Designing a nanobody against a Halobacteriales thioredoxin

The target was thioredoxin from Halobacteriales: MTTDIETDASAPTEPVHVDGQSELNDAVADYDVVLADFYADWCGPCQMLEPVVEALAAETDAAVAKVDVDENQQLATAYGVRGVPTLVLFADGEQVEEIVGVQGEDELRSLVEQYTA

The starting nanobody, numbered sequentially along its chain rather than by an antibody scheme, was: QVQLQESGGGVVGPGGSLRLACAFSGRIDSNYAMAWFRQTPGEERDFVAAIRLSDGKASYGDFVEGRFTITRDNAKNTVNLQMNFLKPEDTADYYCAARDLSRYSVEYIYWGQGTQVTVSS

Here is the predicted structure of the unmutated complex.
Amino acid sequence: MTTDIETDASAPTEPVHVDGQSELNDAVADYDVVLADFYADWCGPCQMLEPVVEALAAETDAAVAKVDVDENQQLATAYGVRGVPTLVLFADGEQVEEIVGVQGEDELRSLVEQYTA
Amino acid sequence: QVQLQESGGGVVGPGGSLRLACAFSGRIDSNYAMAWFRQTPGEERDFVAAIRLSDGKASYGDFVEGRFTITRDNAKNTVNLQMNFLKPEDTADYYCAARDLSRYSVEYIYWGQGTQVTVSS
């Protein structure tokens, strides 16, 4: 099954934390679909989103990259992130969606799966 | 009514130290984070350091490499940036900024006028 599709670039099944521009760039280059979750530890809505992005990492072919905006302020600015949570979806190395605020799991899954199919 | 005023800039030789201060007033309370940015002419502002006023958690830009320390004094409504082992590439205008965390915003909405740091070789 997994061997039938192969390019070997299987996305991680858990969210990965990225530190800095180069780690996010690497993820975007290495995986066909990346969902970047810009969050902060003081952000209650971000905490409510956490199990959703964990489920997406486990259940879809998207890689999920978590970006702490306090540790990565220049990176957040570079992607135009003005608030948390913000999700940025990359497909084939390009930003294709931005979702500001909390989004329902079914809606987010449908969006991600449009790009992983 | 929010005002941020930087001080402590100046000229220093390589390897030297400076301590910048930012005095803030108005409606800045423990729900804010304070930060330092720097800018050289013709370039975008670079993030230097930030500190949460509620608990003092600090973060730093990668180029800092352990040379700078941001601290707060909530009783005096100040934040400070201790800059050690300064290099010529640290030459810039340094700006204090404030961000309201209670709005889930990452934008810095209040900015000071800046203080010049020059590291002459």
């Amino acid at each position: 099954m997994t061997t039938d599709i192969e390019t070997d670039a299987s996305a991680p099944t858990e969210p990965v934390h990225v530190d800095g521009q180069s780690e996010l760039n690497d993820a975007v280059a290495d995986y066909d679909v990346v969902l970047a979750d810009f969050y902060a530890d003081w952000c209650g809505p971000c905490q409510m989103l956490e199990p959703v992005v964990e489920a997406l990492a486990a259940e879809t072919d998207a890689a999920v990259a978590k970006v702490d905006v306090d540790e990565n302020q220049q990176l957040a600015t570079a992607y135009g992130v003005r608030g948390v949570p913000t999700l940025v979806l990359f497909a084939d190395g390009e930003q294709v969606e931005e979702i500001v605020g909390v989004q329902g799991e079914d809606e987010l899954r449908s969006l991600v799966e449009q790009y992983t199919a | 009514q929010v005002q941020l005023q930087e001080s402590g800039g100046g000229v220093v030789g390589p390897g030297g130290s400076l301590r910048l201060a930012c005095a803030f007033s108005g409606r800045i309370d423990s729900n804010y984070a304070m930060a330092w940015f720097r800018q050289t002419p013709g370039e975008e502002r670079d993030f230097v350091a930030a500190i949460r006023l509620s608990d003092g958690k600090a973060s730093y830009g990668d180029f800092v490499e352990g040379r700078f320390t941001i601290t707060r004094d909530n009783a005096k409504n100040t934040v400070n940036l201790q800059m050690n082992f300064l290099k010529p590439e640290d030459t810039a205008d340094y700006y204090c900024a404030a961000r309201d965390l209670s709005r889930y915003s990452v934008e810095y909405i209040y900015w000071g006028q800046g203080t010049q740091v020059t590291v002459s070789s």

All the structures and binding effects described here were predicted by computation, and none was measured in a laboratory.

Step 1. We begin with K57G and R99N, a pair of swaps that was predicted to be harmful. In the starting design, the binder's Lys57 in CDR2 formed a salt bridge with the target's Asp41, and Arg99 in CDR3 formed one with Asp70. Glycine and asparagine offered no positive charge to these acidic loop residues, and the variant could not be placed on the target with confidence. Lost charge pairing is a plausible cause, though we cannot say which swap mattered. The starting sequence remained the working design.

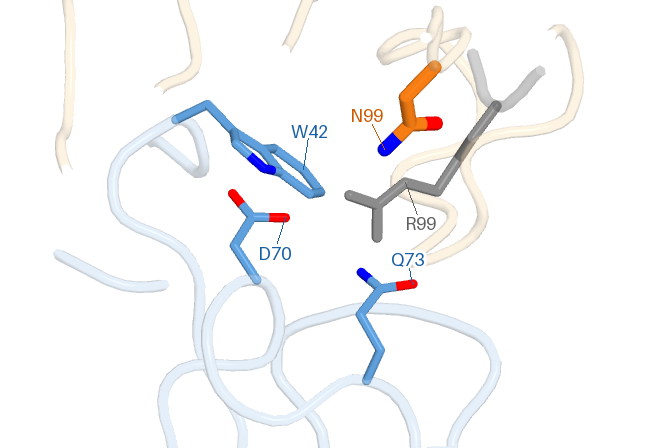
R99N near the target's Trp42, Asp70 and Gln73, with the old side chain in gray, the new one in orange and target residues in blue. Dashes in these pictures mark polar contacts in a single prediction; the discussion ignores those that don't recur across predictions.

Step 2. V106L and I109D, both in CDR3, were together predicted to stabilize the complex. Val106 had rested against the target's Val69 and Arg82, with a hydrogen bond from its backbone to that of Arg82. The longer leucine kept all this and also reached Val81 and Gly83. Position 109 had no steady contact as either isoleucine or aspartate.

Over in CDR2, Arg52 gained a salt bridge to the target's Asp70, while Lys57 gained one to Asp68 and settled against Glu71. The binder's Ser59 lost its hydrogen bond to the Asp70 backbone. Fuller nonpolar packing at 106 was an attractive explanation, but this step alone could not separate the swaps. Both entered the working design.

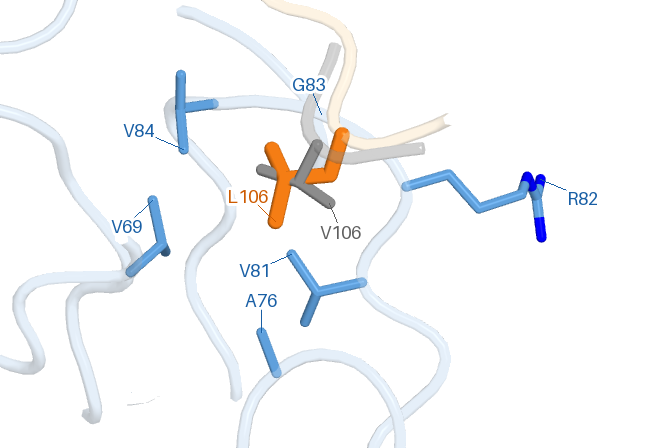
V106L among the target's Val69, Ala76 and Val81 through Val84.

Step 3. The combination of A50P in CDR2 and S105Y in CDR3 was predicted to be very harmful. Ala50 had only grazed the target's Gln73, while Ser105 had made a hydrogen bond to the backbone of Arg82. No reliable binding arrangement emerged for the variant. Proline restricts the backbone, and tyrosine puts a large ring where a small hydroxyl had been, so either could have been responsible. Neither was kept.

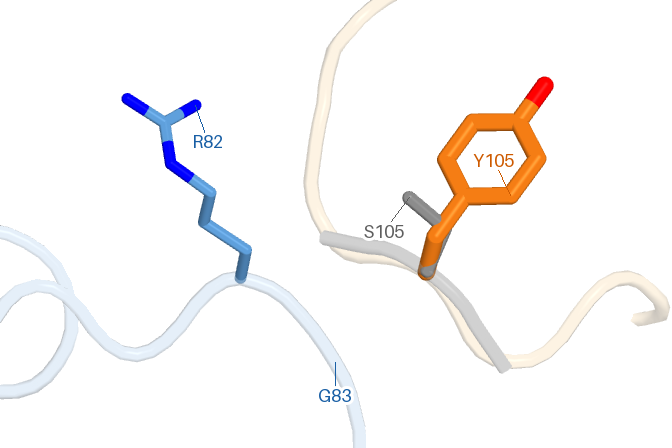
S105Y beside the target's Arg82 and Gly83.

Step 4. On its own, E107W was predicted to destabilize the complex severely. Glu107, in CDR3, had lain along the target's Arg82 and formed a salt bridge with it. Tryptophan can stack against arginine, but it is bulky and has no negative charge, and with it the model found no convincing way to dock the binder. This suggested that Arg82 was better served by a flexible, acidic partner. The glutamate stayed.

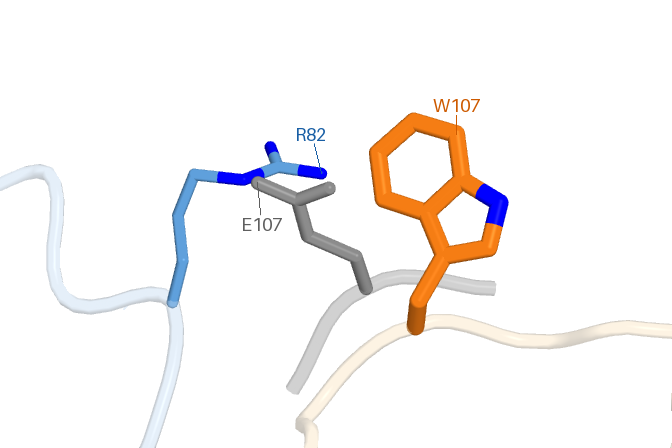
E107W next to the target's Arg82.

Step 5. Next came L106V, which restored the original valine while leaving Asp109 in place, and it was predicted to be harmful. Valine held on to the target's Val69, Arg82 and Gly83, and to the backbone hydrogen bond, but it no longer reached Val81. CDR2 also reverted: Arg52 lost its bridge to Asp70, Lys57 let go of Asp68 and Glu71, and Ser59 recovered its bond to the Asp70 backbone.

This comparison isolated the leucine and showed that it contributed to the predicted gain in step 2. Its extra reach apparently improved local packing and shifted how CDR2 met the target. We kept Leu106.

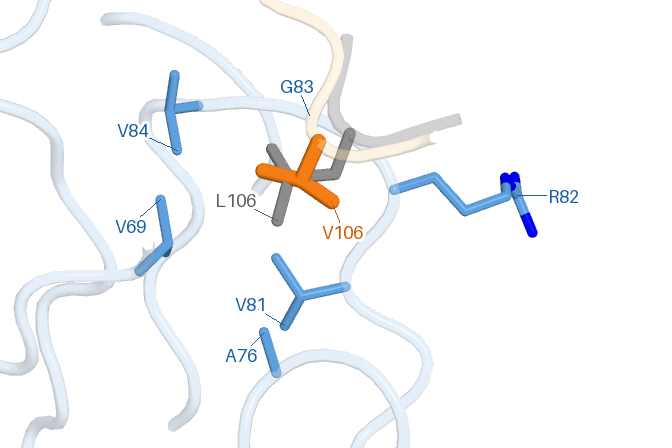
L106V with the target's Val69, Ala76 and Val81 through Val84.

Step 6. At the same position, L106W was predicted to be strongly harmful. Leucine had fitted among the target's Val69, Val81, Arg82 and Gly83, whereas the tryptophan variant had no trustworthy placement. Its broad, rigid rings were probably too large for the space, and crowding there could also have pulled apart the backbone hydrogen bond to Arg82. The working design was unchanged.

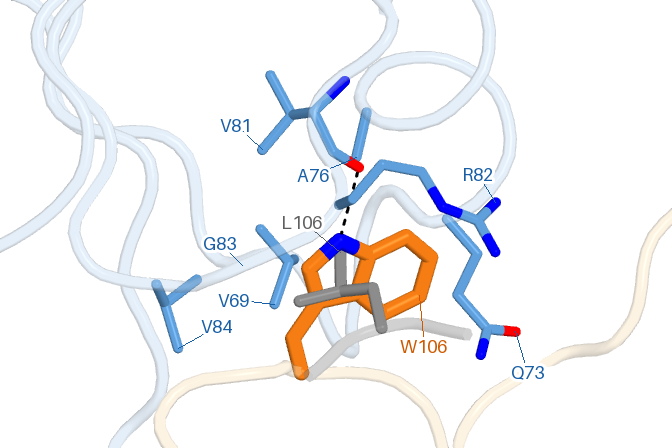
L106W near the target's Val69, Gln73, Ala76 and Val81 through Val84.

Step 7. In CDR2, S59G was predicted to destabilize the complex. Ser59 had been resting against the target's Glu71, and glycine, having no side chain, only brushed Asp70 and Glu71. The likely cost was lost surface contact, perhaps along with a looser backbone. Serine was retained.

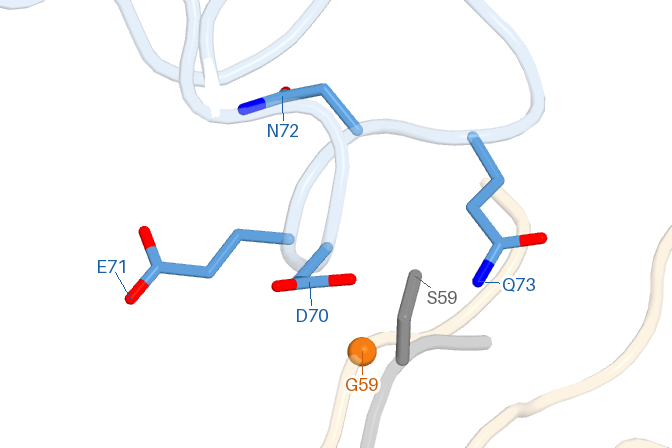
S59G facing the target's Asp70, Glu71, Asn72 and Gln73.

Step 8. Pairing S59A with Y104W was predicted to do great harm. Alanine removed the hydroxyl from the serine beside the target's Glu71. Tryptophan replaced a CDR3 tyrosine that had nestled against the target's Trp42, Cys43 and Pro45 while its backbone hydrogen-bonded to that of Val84. The variant's position on the target was too uncertain to interpret. The tyrosine's broader role made its loss the stronger suspect, but the pair could not settle the matter, and both swaps were dropped.

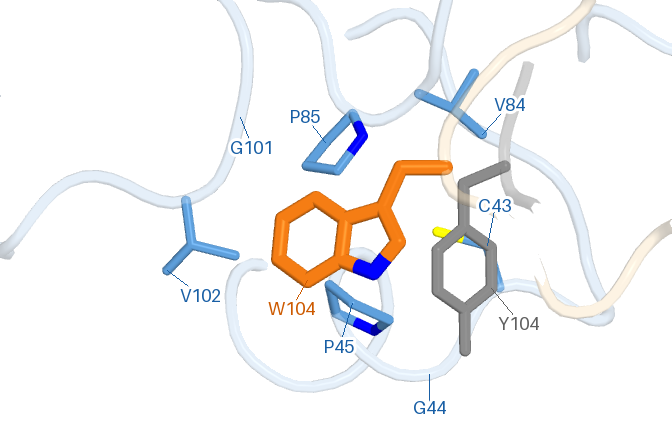
Y104W near the target's Cys43, Gly44, Pro45, Val84 and Pro85.

Step 9. Y104I, made alone, was predicted to destabilize the complex greatly. Isoleucine is hydrophobic, but it is shorter than tyrosine and branches close to the backbone. It presumably could not reproduce the flat face that the ring had presented to the target's Trp42, Cys43 and Pro45. The model offered no dependable complex, and Tyr104 stayed.

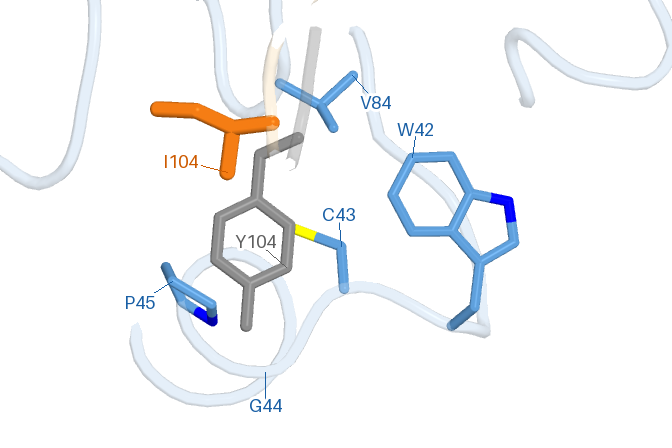
Y104I laid onto the earlier design's pose, with the target's Trp42 through Pro45 and Val84.

Step 10. Y104W, this time with Ser59 intact, was predicted to be very harmful. Again the binder could not be confidently positioned, so this swap was enough to account for step 8, and the effect of S59A remained unknown. An aromatic side chain evidently did not suffice. The surface around the target's Trp42, Cys43 and Pro45 seemed to suit tyrosine's particular size and shape, and we kept it.

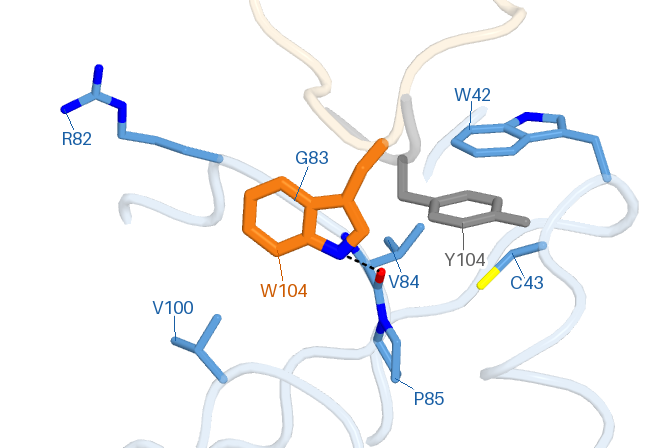
Y104W near the target's Trp42, Cys43 and Arg82 through Pro85.

Step 11. A50T together with L106Q was predicted to be severely destabilizing. Threonine added a branched, polar group where Ala50 had lightly touched the target's Gln73. Glutamine put a polar amide where Leu106 had met Val69 and Val81. Burying an amide without hydrogen-bond partners is costly, which makes it a reasonable suspect. With two swaps and no credible docked structure, however, that was only an inference. Neither went forward.

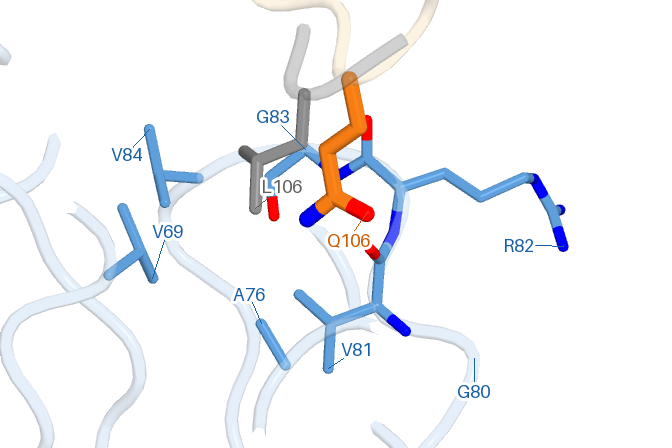
L106Q laid onto the earlier design's pose, among the target's Val69, Ala76 and Gly80 through Val84.

Step 12. Back in CDR2, S59F was predicted to be helpful. Where serine had leaned on the target's Glu71, the phenylalanine ring lay against both Asp70 and Glu71. Leu106 also came into contact with the target's Trp42. In exchange, Lys57 lost its bridge to Asp68 and its contact with Glu71, and the framework residue Asp62 stopped resting against the target's Gln74.

Why would a nonpolar ring suit an acidic loop? Even acidic residues have carbon and backbone surfaces to cover, and glycine, serine and phenylalanine fared progressively better as they covered more. Phe59 joined the working design.

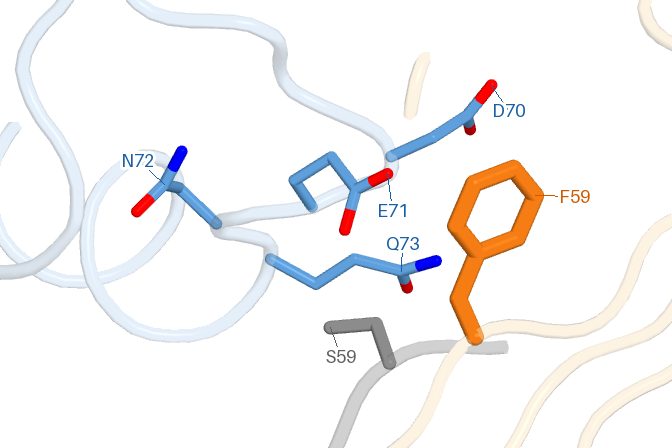
S59F facing the target's Asp70, Glu71, Asn72 and Gln73.

Step 13. R52Q, also in CDR2, was predicted to be harmless, leaving the design about where it had been. Arg52 had formed salt bridges with the target's Asp41 and Asp70, whereas glutamine made only glancing contact with Trp42 and Asp70. The contacts alone do not explain why that cost so little. Possibly the bridges gained little over the same charges interacting with water. With no clear advantage to the swap, Arg52 stayed.

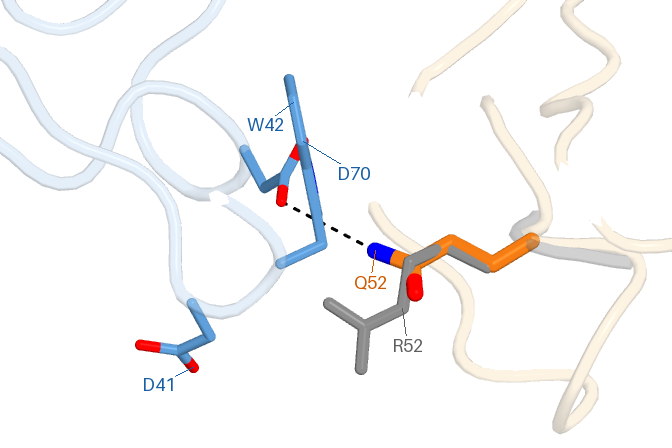
R52Q near the target's Asp41, Trp42 and Asp70.

Step 14. With Y104R, the complex was predicted to be greatly destabilized. By now the binder's Tyr104 lay against Val84 as well as Trp42, Cys43 and Pro45, and it still made its backbone bond to Val84. Arginine brought a flexible, charged chain to this largely nonpolar patch, and no well-defined binding mode resulted. Like isoleucine and tryptophan, it probably could not match the tyrosine's fit, and it was set aside.

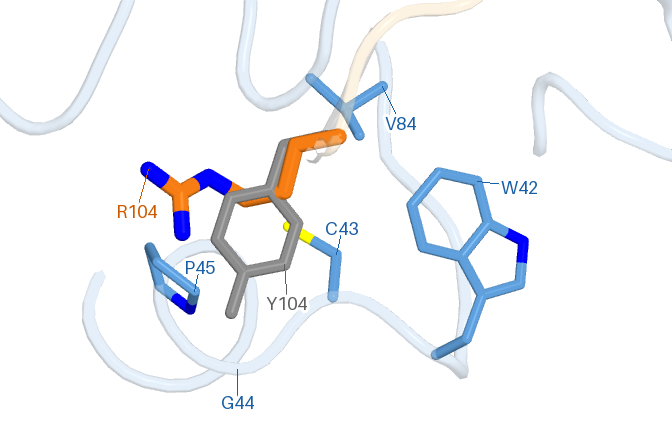
Y104R beside the target's Trp42 through Pro45 and Val84.

Step 15. The single swap A50L in CDR2 was predicted to stabilize the complex. Alanine had just reached the target's Gln73, and leucine touched both Asp70 and Gln73, though still only lightly. In CDR3, Arg99 traded its salt bridge with Asp70 for a hydrogen bond to Gln73, and Tyr108 lost its own hydrogen bond to Gln73.

These contacts do not clearly explain the gain. Leucine may have filled spare room and nudged its neighbors into a better arrangement. It was carried into the working design.

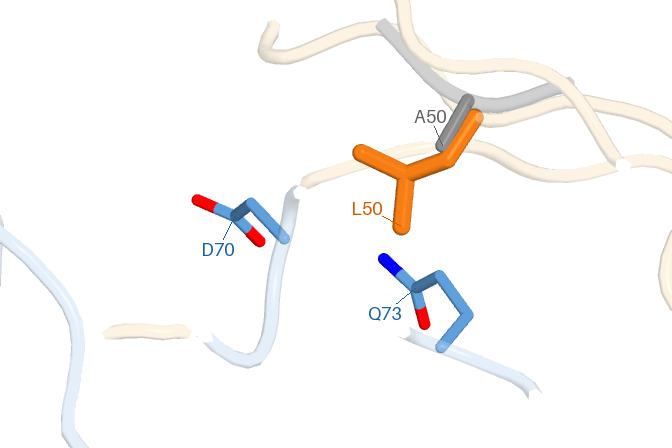
A50L near the target's Asp70 and Gln73.

Step 16. Y104P and S105D, side by side in CDR3, were predicted to be highly harmful. Proline removed the ring that had covered the target's Trp42, Cys43, Pro45 and Val84. It also lacks a backbone NH, which could have compromised the pairing with Val84. Aspartate added a charge where Ser105 now only skimmed Arg82 and Gly83. The variant could not be docked with any assurance. The earlier results at 104 cast suspicion on proline, but the aspartate was never tested alone. Both were discarded.

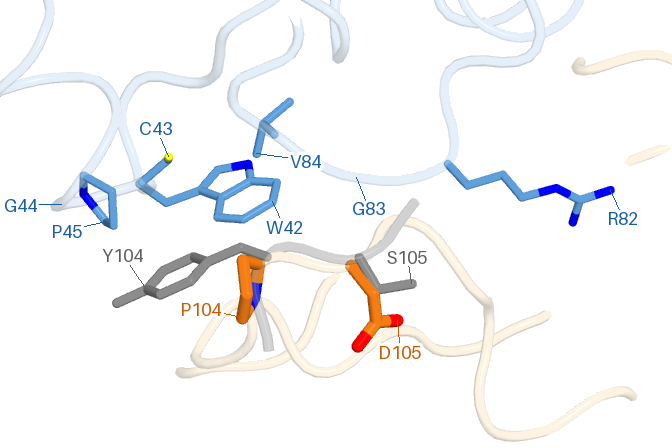
Y104P and S105D with the target's Trp42 through Pro45 and Arg82 through Val84.

Step 17. L106F was predicted to destabilize the complex sharply. Leu106 was by then surrounded by the target's Trp42, Val69, Val81, Arg82, Gly83 and Val84, with its backbone still bonded to that of Arg82. Phenylalanine preserved the hydrophobic character, yet gave no complex we could trust. Taken with the valine and tryptophan results, this suggested a snug pocket that valine underfilled and aromatic rings overcrowded. Leucine stayed.

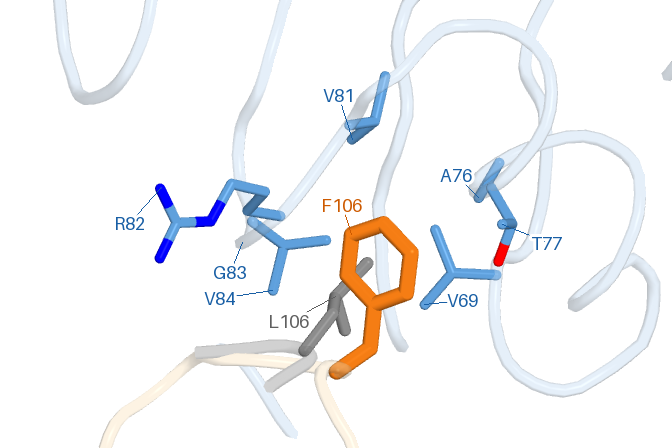
L106F near the target's Val69, Ala76, Thr77 and Val81 through Val84.

The best design overall was therefore the one from step 15, carrying A50L, S59F, V106L and I109D. It was predicted to be far better than the start, with a confidently modelled interface.

Its sequence was: QVQLQESGGGVVGPGGSLRLACAFSGRIDSNYAMAWFRQTPGEERDFVALIRLSDGKAFYGDFVEGRFTITRDNAKNTVNLQMNFLKPEDTADYYCAARDLSRYSLEYDYWGQGTQVTVSS

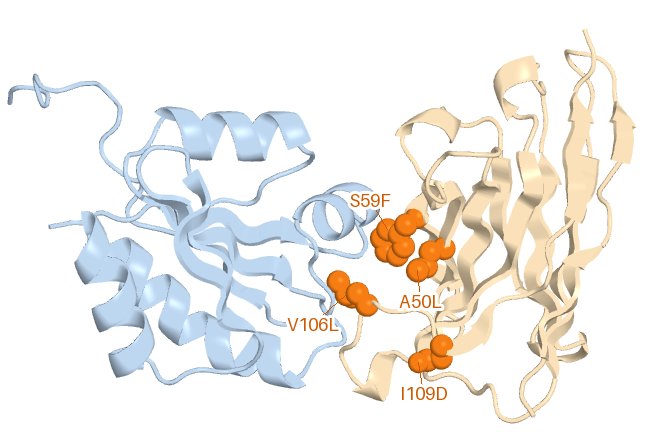
The whole final complex, with the target in pale blue, the binder in pale orange and the side chains that differ from the start as orange spheres.

So what did this target want from a binder? Above all, the predictions favored a closely fitted CDR3. That meant tyrosine at 104 against the target's Trp42, Cys43, Pro45 and Val84, and leucine at 106 in the pocket around Val69 and Val81, their backbones hydrogen-bonded to Val84 and Arg82 respectively. It also meant glutamate at 107 to pair with the target's Arg82. In CDR2, the predictions favored larger nonpolar side chains, with phenylalanine at 59 over the target's Asp70 and Glu71, and leucine at 50 near Gln73.

Around that core, the binder's Leu101 met Trp42, Phe47 and Arg99 met Gln73, and the backbone of Asp62 hydrogen-bonded to Gln74, though none of these was tested singly. The salt bridges from Arg52 appeared dispensable, and Asp109 had no demonstrated role. The predictions argued against replacing Tyr104, putting valine or an aromatic ring at 106, trading Glu107 for tryptophan, shrinking 59 to glycine, or removing the charges at 57 and 99 together.